Substitutions in a nanobody designed against a Flavobacteriales glycosyltransferase

The target was a glycosyltransferase family 2 protein from Flavobacteriales, possibly a single domain of it: MLSILIPVYNYAVSSLVEIVYKQALECNIPFEIICLDDASQFFLSENQKINQLKNTTYFILDKNIGRSAIRNLLARKAVYENLLFLDADTIPVTGNFISNCPRLY

The starting nanobody, numbered sequentially like the target, was: QVQLVESGGGLVQAGGSLRLSCAASGFTFSRSVMGWYRQAPGKEREFVAAIQSGTGSTYYADSVKGRFTISRDNAKNTVYLQMNSLKPEDTAVYYCAVIGPYGSGDTSGDNYWGQGTQVTVSS

Co-folded model of the target and the binder:
């Protein structure tokens, strides 16, 4: 059971999240994806499309709290014991993230 | 070290076109968000356009939508601003920027700026 946690600041993550979501579905495990946006100026409308996915949340904070604080907040919002932090600028390649299926958990 | 070198500024008549270039080095260009800002005399620096180099996602200030186009060449680590239908109010120093997302080790959430290139639009 996996919580996938993505801090977002001035970065379009909708493509990353869509790929990660599809890989998590293929693993047939309970999962969630939580994206917190640290009060970005750019790409808000594109990123809000993430909320159309099941088990997935994109939420924009009222103010910028910084990278360390937003990571702590993400960890507190997670409902599963297995946490996976992804950087917003992660290049989703085959085989190294969800596609290796956390059945080993 | 992040280095940004703008070029292509100059004097142009209203209704004309200009293309700015920004050569970038010292960071992972393909993971970056690149931007253009401008500053007119006596005014605050303002956002113009941004592009995410990897995905090509763009964002524009309302004042330039439909007239300006931001683009990039990942092979040359270069970002461009095509400025069409120029107006006198577009007169400014234009700055190339790296906009620091979380997760880029070299930028740490900070913006980095070039030296600027002057654009002057005569009426």

Every structure and binding outcome described here came from computation, not from measurement.

The first mutant, Ser32Tyr, was predicted to impair binding severely. Ser32, in the binder's CDR1, had only grazed target Tyr11, and with tyrosine there the complex could not be modelled reliably. The position may have lacked room for an aromatic ring.

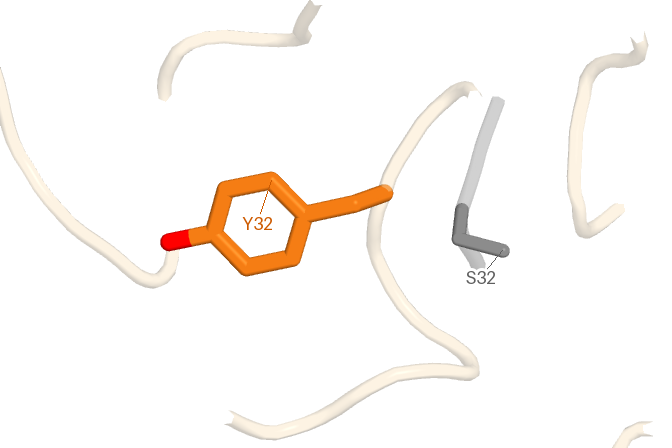
Ser32Tyr, with no target residue near enough to draw; close-ups show the old side chain in gray, the new one in orange and target residues in blue. Here and below, any dashes link polar atoms that lie close in one sampled model; a bond that most other predictions lack is treated as absent in the text.

Thr58Ser, in CDR2, was also a large predicted loss. The threonine had made only marginal contact with target Phe43, yet removing its methyl group left no dependable binding pose. The contacts did not explain so large an effect.

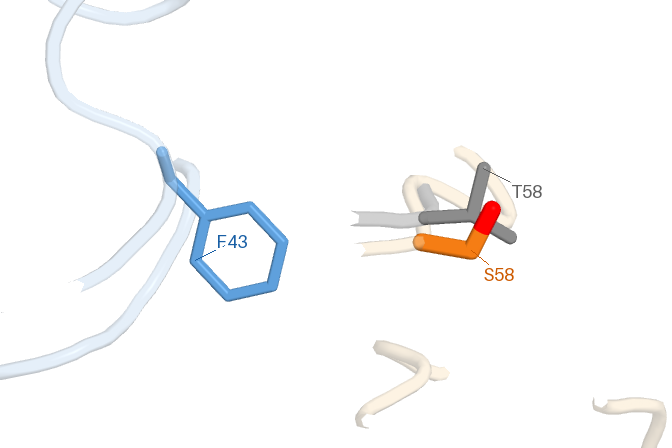
Thr58Ser beside target Phe43.

Val33Met + Gly103Tyr + Gly109Tyr was a far poorer predicted binder than the starting design. In CDR1, Val33 had rested against target Tyr11 and Phe43. In CDR3, Gly103 had brushed target Arg67, Asp87 and Asp89, while Gly109 had no consistent partner. The mutant's placement was uncertain. Added bulk or lost glycine flexibility could have been responsible, but no single substitution could be blamed.

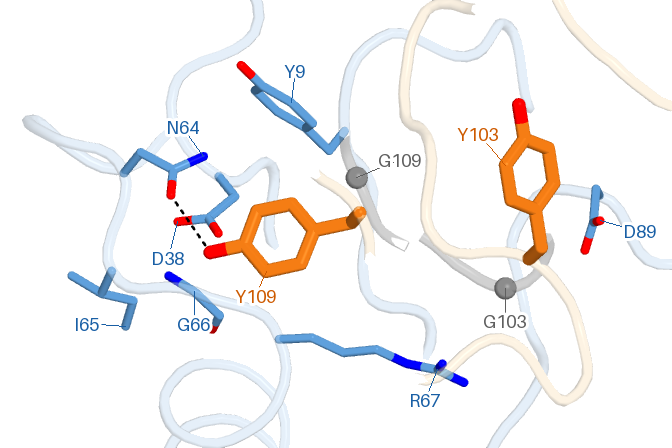
Gly109Tyr and Gly103Tyr, with target residues including Tyr9, Asp38, Arg67 and Asp89.

Ser57Arg was predicted to weaken binding greatly. This CDR2 serine had lain against target Phe43 and hydrogen-bonded to Glu46, a helix residue. Arginine might seem a natural partner for glutamate, but no convincing complex emerged. A short hydroxyl side chain probably fitted where a long, charged one could not.

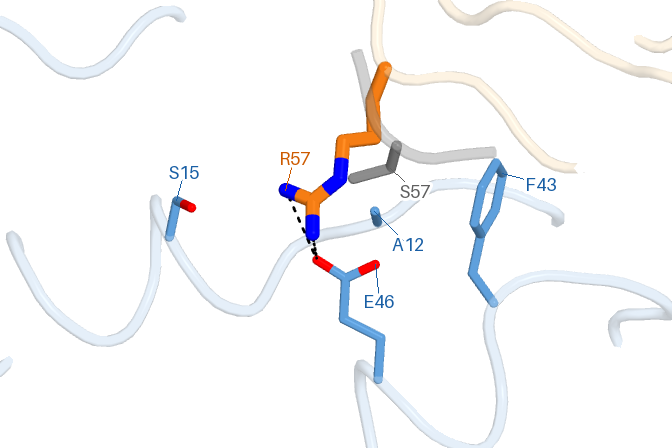
Ser57Arg with target Ala12, Ser15, Phe43 and Glu46.

Arg31Met, in CDR1, left predicted binding about the same. Like arginine, methionine lay against target Asp89 and Ile91 and kept the backbone hydrogen bond to Tyr11, while binder Ser108 picked up contact with target Tyr9. A long, flexible side chain apparently sufficed here even without a charge. The starting design was retained.

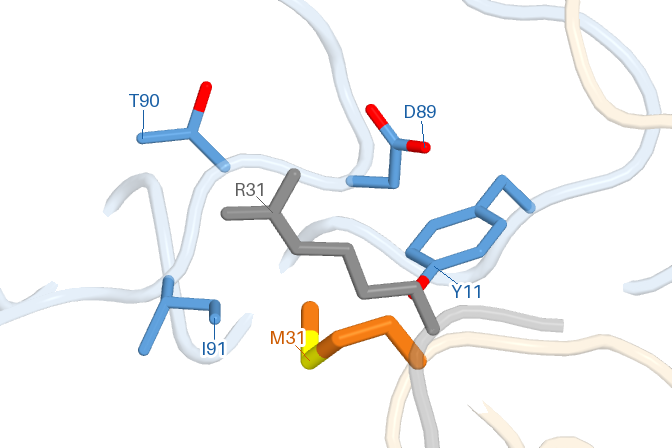
Arg31Met with target Tyr11, Asp89, Thr90 and Ile91.

Tyr102Asp was far inferior by the score. The CDR3 tyrosine had nestled against target Tyr9, Asp38 and Arg67, with hydrogen bonds to Asp38 and Asn64. The mutant could not be placed with confidence. Aspartate removed the ring and would have brought a negative charge toward target Asp38, either of which could explain the loss.

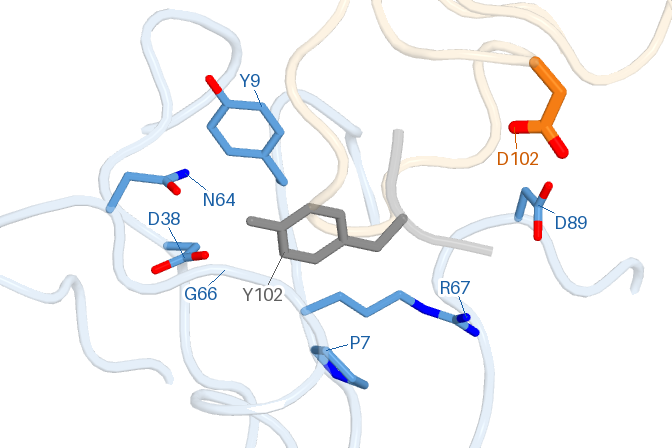
Tyr102Asp laid onto the earlier design's pose, with target residues including Tyr9, Asp38, Asn64 and Arg67.

Gly103Arg was predicted to impair binding. The glycine's faint contacts with target Arg67, Asp87 and Asp89 disappeared, and arginine found no lasting partner despite those acidic residues. Binder Tyr59 also lost contact with target Phe43. This suggested that the loop needed a small, flexible residue here.

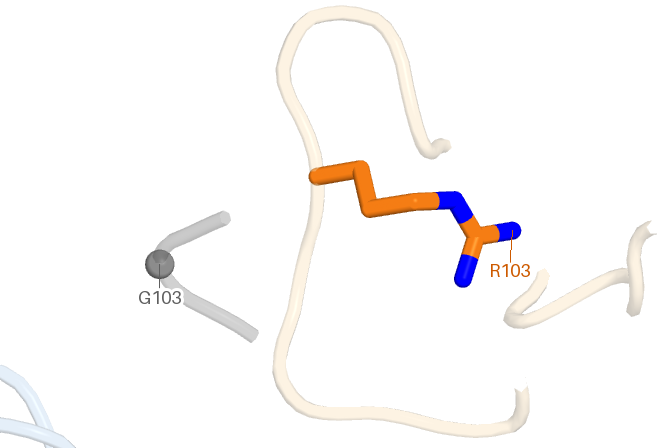
Gly103Arg, with the old binder laid onto the new pose and no target residue close enough to draw.

Tyr59Met + Tyr102His + Gly103Tyr brought a large predicted loss. It replaced the CDR2 ring lying on target Phe42 and Phe43, shortened the residue reaching Asp38 and Asn64, and again enlarged binder position 103. No reliable pose remained, and the three effects could not be separated.

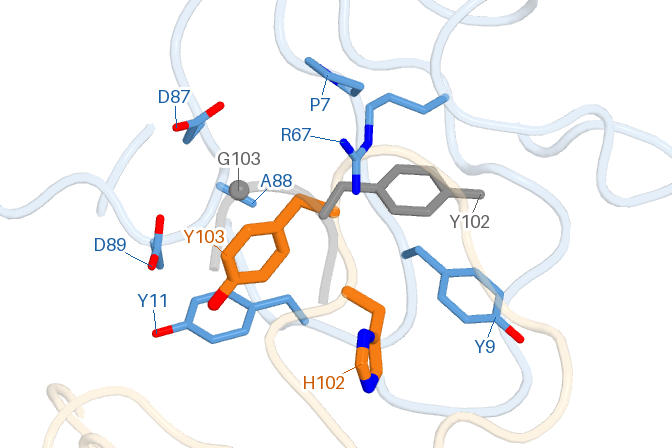
Tyr102His and Gly103Tyr, with target residues including Tyr9, Arg67, Asp87 and Asp89.

Ser30Lys was predicted to improve binding. This CDR1 serine had made no regular contact, whereas lysine reached target Ile91. Its long hydrocarbon stem probably supplied a nonpolar surface for the isoleucine. The mutant became the best design so far, and Lys30 was carried forward.

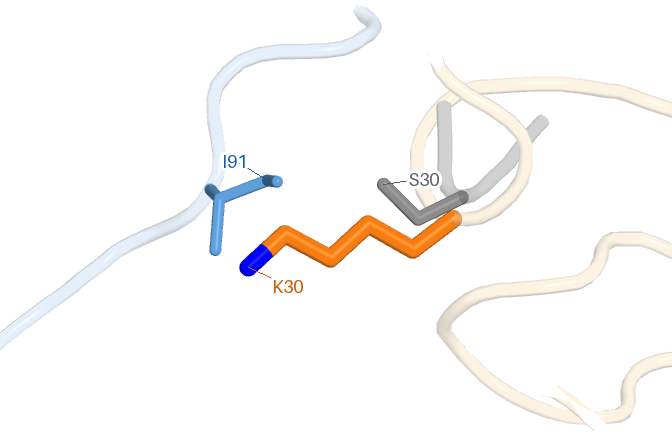
Ser30Lys beside target Ile91.

Arg31Tyr + Tyr59Trp + Ser104Glu was a poorer predicted binder than the Lys30 design. In that design, both Arg31 and CDR3 Ser104 engaged target Asp89, through a salt bridge and a hydrogen bond respectively. Tyr31 kept the backbone bond to target Tyr11 and the contact with Ile91 but lost Asp89, and Glu104 made no stable contact. Trp59 stayed on target Phe42 and Phe43, adding contact with Leu44 and a hydrogen bond to the Gln41 backbone. The losses at Asp89 may have outweighed those additions, although no substitution was tested alone.

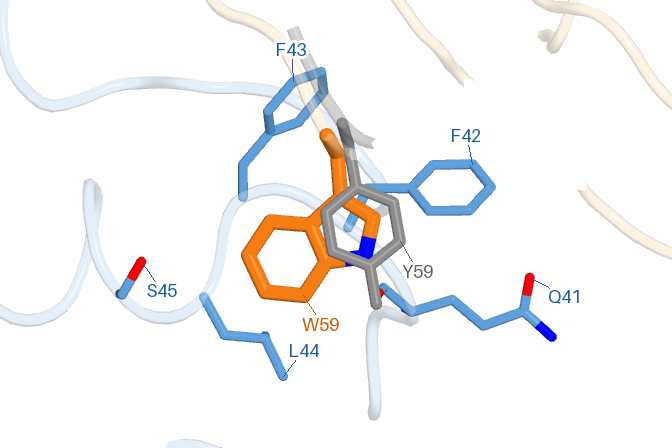
Tyr59Trp with target Gln41, Phe42, Phe43, Leu44 and Ser45.

Arg31Asn + Tyr59Glu + Ile99Pro was predicted to weaken binding sharply. Asn31 kept none of arginine's contacts. Glu59 left target Phe42, though it still touched Phe43 and hydrogen-bonded to the backbone of Phe43 and Ser45. In CDR3, Pro99 preserved isoleucine's contact with target Phe42 and added Asn10. The pose shifted: binder Tyr37 met target Phe42, but Ser57 lost target Phe43 and Glu46, and Tyr102 lost target Ile70. Together, the substitutions seemed to trade established interactions for a less favorable arrangement.

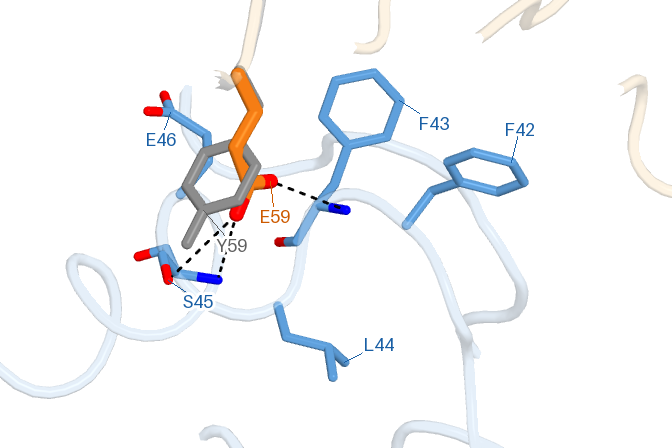
Tyr59Glu, with the old binder laid onto the new pose and target Phe42 through Glu46 drawn.

Pro101Tyr, in CDR3, was a predicted gain over the best design so far. Proline had touched only target Tyr11, while tyrosine spread across Asn10, Tyr11 and Asp89 and hydrogen-bonded to Asp89. Binder Ser53 gained hydrogen bonds to target Tyr11, and the Gly100 backbone bonded to target Asn10. In exchange, Arg31 lost its backbone bond to Tyr11 and its contact with Ile91, and Val33 lost Phe43. A broad ring tipped with a hydroxyl appeared to suit this partly aromatic, partly polar patch. Tyr101 was kept alongside Lys30.

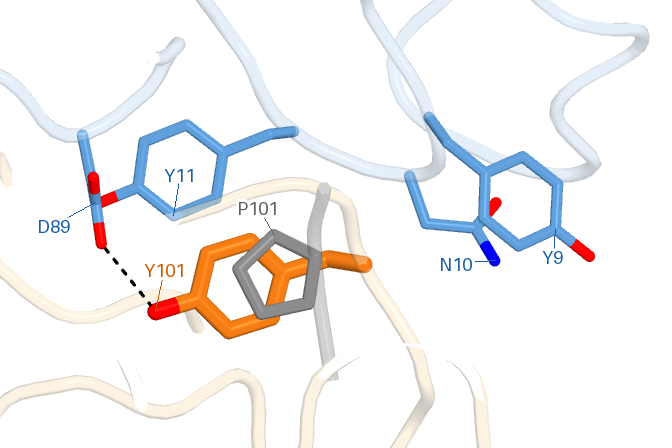
Pro101Tyr with target Tyr9, Asn10, Tyr11 and Asp89.

Gly54Ile + Gly100Phe + Gly109Ser was superior by the score to the Lys30 and Tyr101 design. Phe100 preserved the backbone bond to target Asn10 and added packing against Tyr9. In CDR2, Ile54 merely skimmed target Tyr11, as glycine had, and Ser109 still lacked a steady partner. Binder Arg31 regained its backbone bond to Tyr11 and its contacts with Asp89 and Ile91, while Ser53 lost its bonds to Tyr11. The new aromatic contact was a plausible cause, but its contribution was not isolated. All three substitutions entered the best design so far.

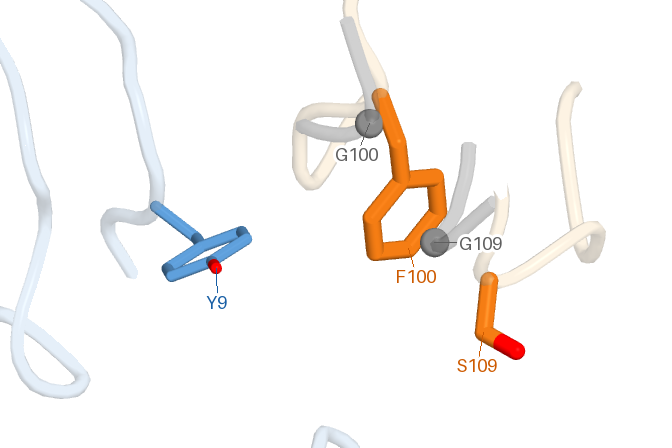
Gly100Phe and Gly109Ser, with target Tyr9.

Ser53Val made essentially no difference to predicted binding. In this background, neither residue at this CDR2 position consistently touched the target, so the hydroxyl was apparently dispensable. Serine was retained.

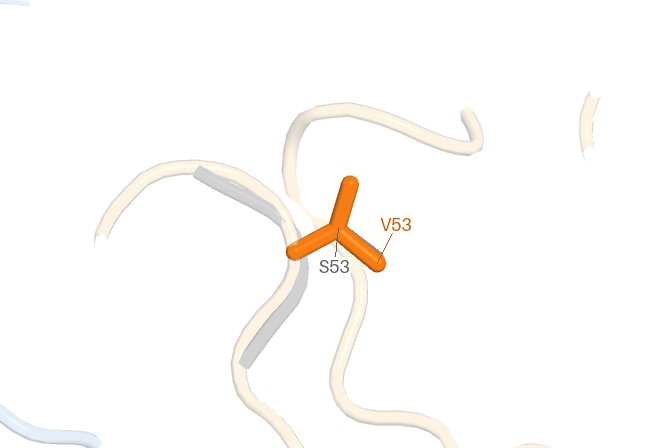
Ser53Val, with no target residue near enough to draw.

Gly105Ser was roughly level by the score with the best design so far. Neither glycine nor serine at this CDR3 site held on to the target, and the substitution was not adopted.

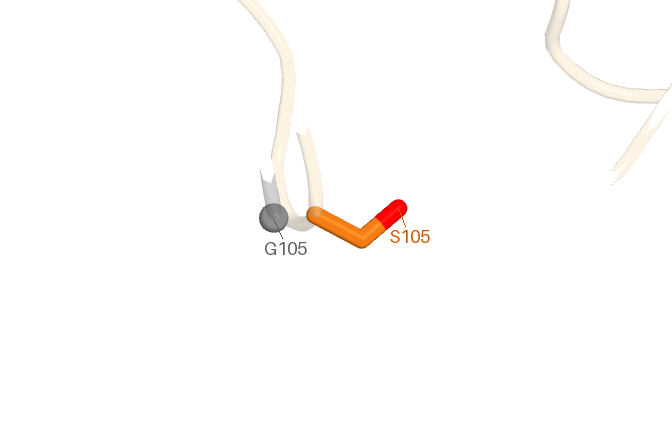
Gly105Ser, with no target residue within drawing distance.

Thr107Val was likewise predicted to be neutral and was not kept. It exchanged a hydroxyl for a methyl group at a CDR3 position that made no sustained target contact before or after.

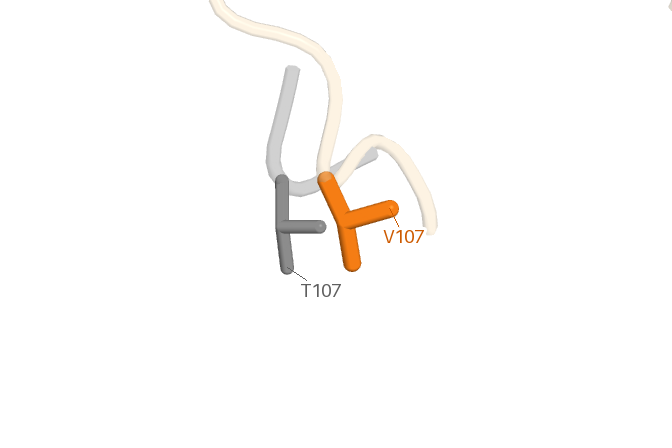
Thr107Val, with no target residue close enough to show.

The best design overall carried Ser30Lys + Gly54Ile + Gly100Phe + Pro101Tyr + Gly109Ser. It was a far better predicted binder than the start, and its interface was modelled with confidence.

Its sequence was: QVQLVESGGGLVQAGGSLRLSCAASGFTFKRSVMGWYRQAPGKEREFVAAIQSITGSTYYADSVKGRFTISRDNAKNTVYLQMNSLKPEDTAVYYCAVIFYYGSGDTSSDNYWGQGTQVTVSS

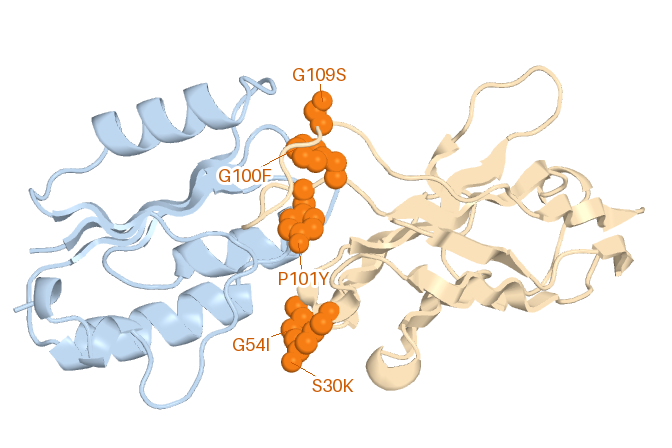
The whole final complex, with the target in pale blue, the binder in pale orange and side chains that differ from the start as orange spheres.

Against this target, the predictions favored aromatic side chains at binder positions 100 to 102: phenylalanine against target Tyr9, tyrosine across Asn10, Tyr11 and Asp89, and another tyrosine reaching Pro7, Tyr9, Asp38 and Arg67. They also favored keeping nonpolar cover on target Phe42 and Phe43, supplied by binder Val33, framework Phe47, Tyr59 and Ile99. Binder Gln52 and Ser57 added hydrogen bonds to the target's Ala12 backbone and Glu46, respectively. Long side chains suited binder positions 30 and 31 near target Ile91, and Arg31 and Ser104 provided polar partners for target Asp89, although methionine was tolerated at 31 in the starting design.

The predictions argued against large side chains at binder positions 32, 57 and 103, against aspartate at 102, and against trimming Thr58 to serine. Glycine seemed best left at 103, where its backbone bonded to target Arg67 in the final model. Modest changes at positions 53, 105 and 107, which lacked steady target contact, offered no predicted benefit.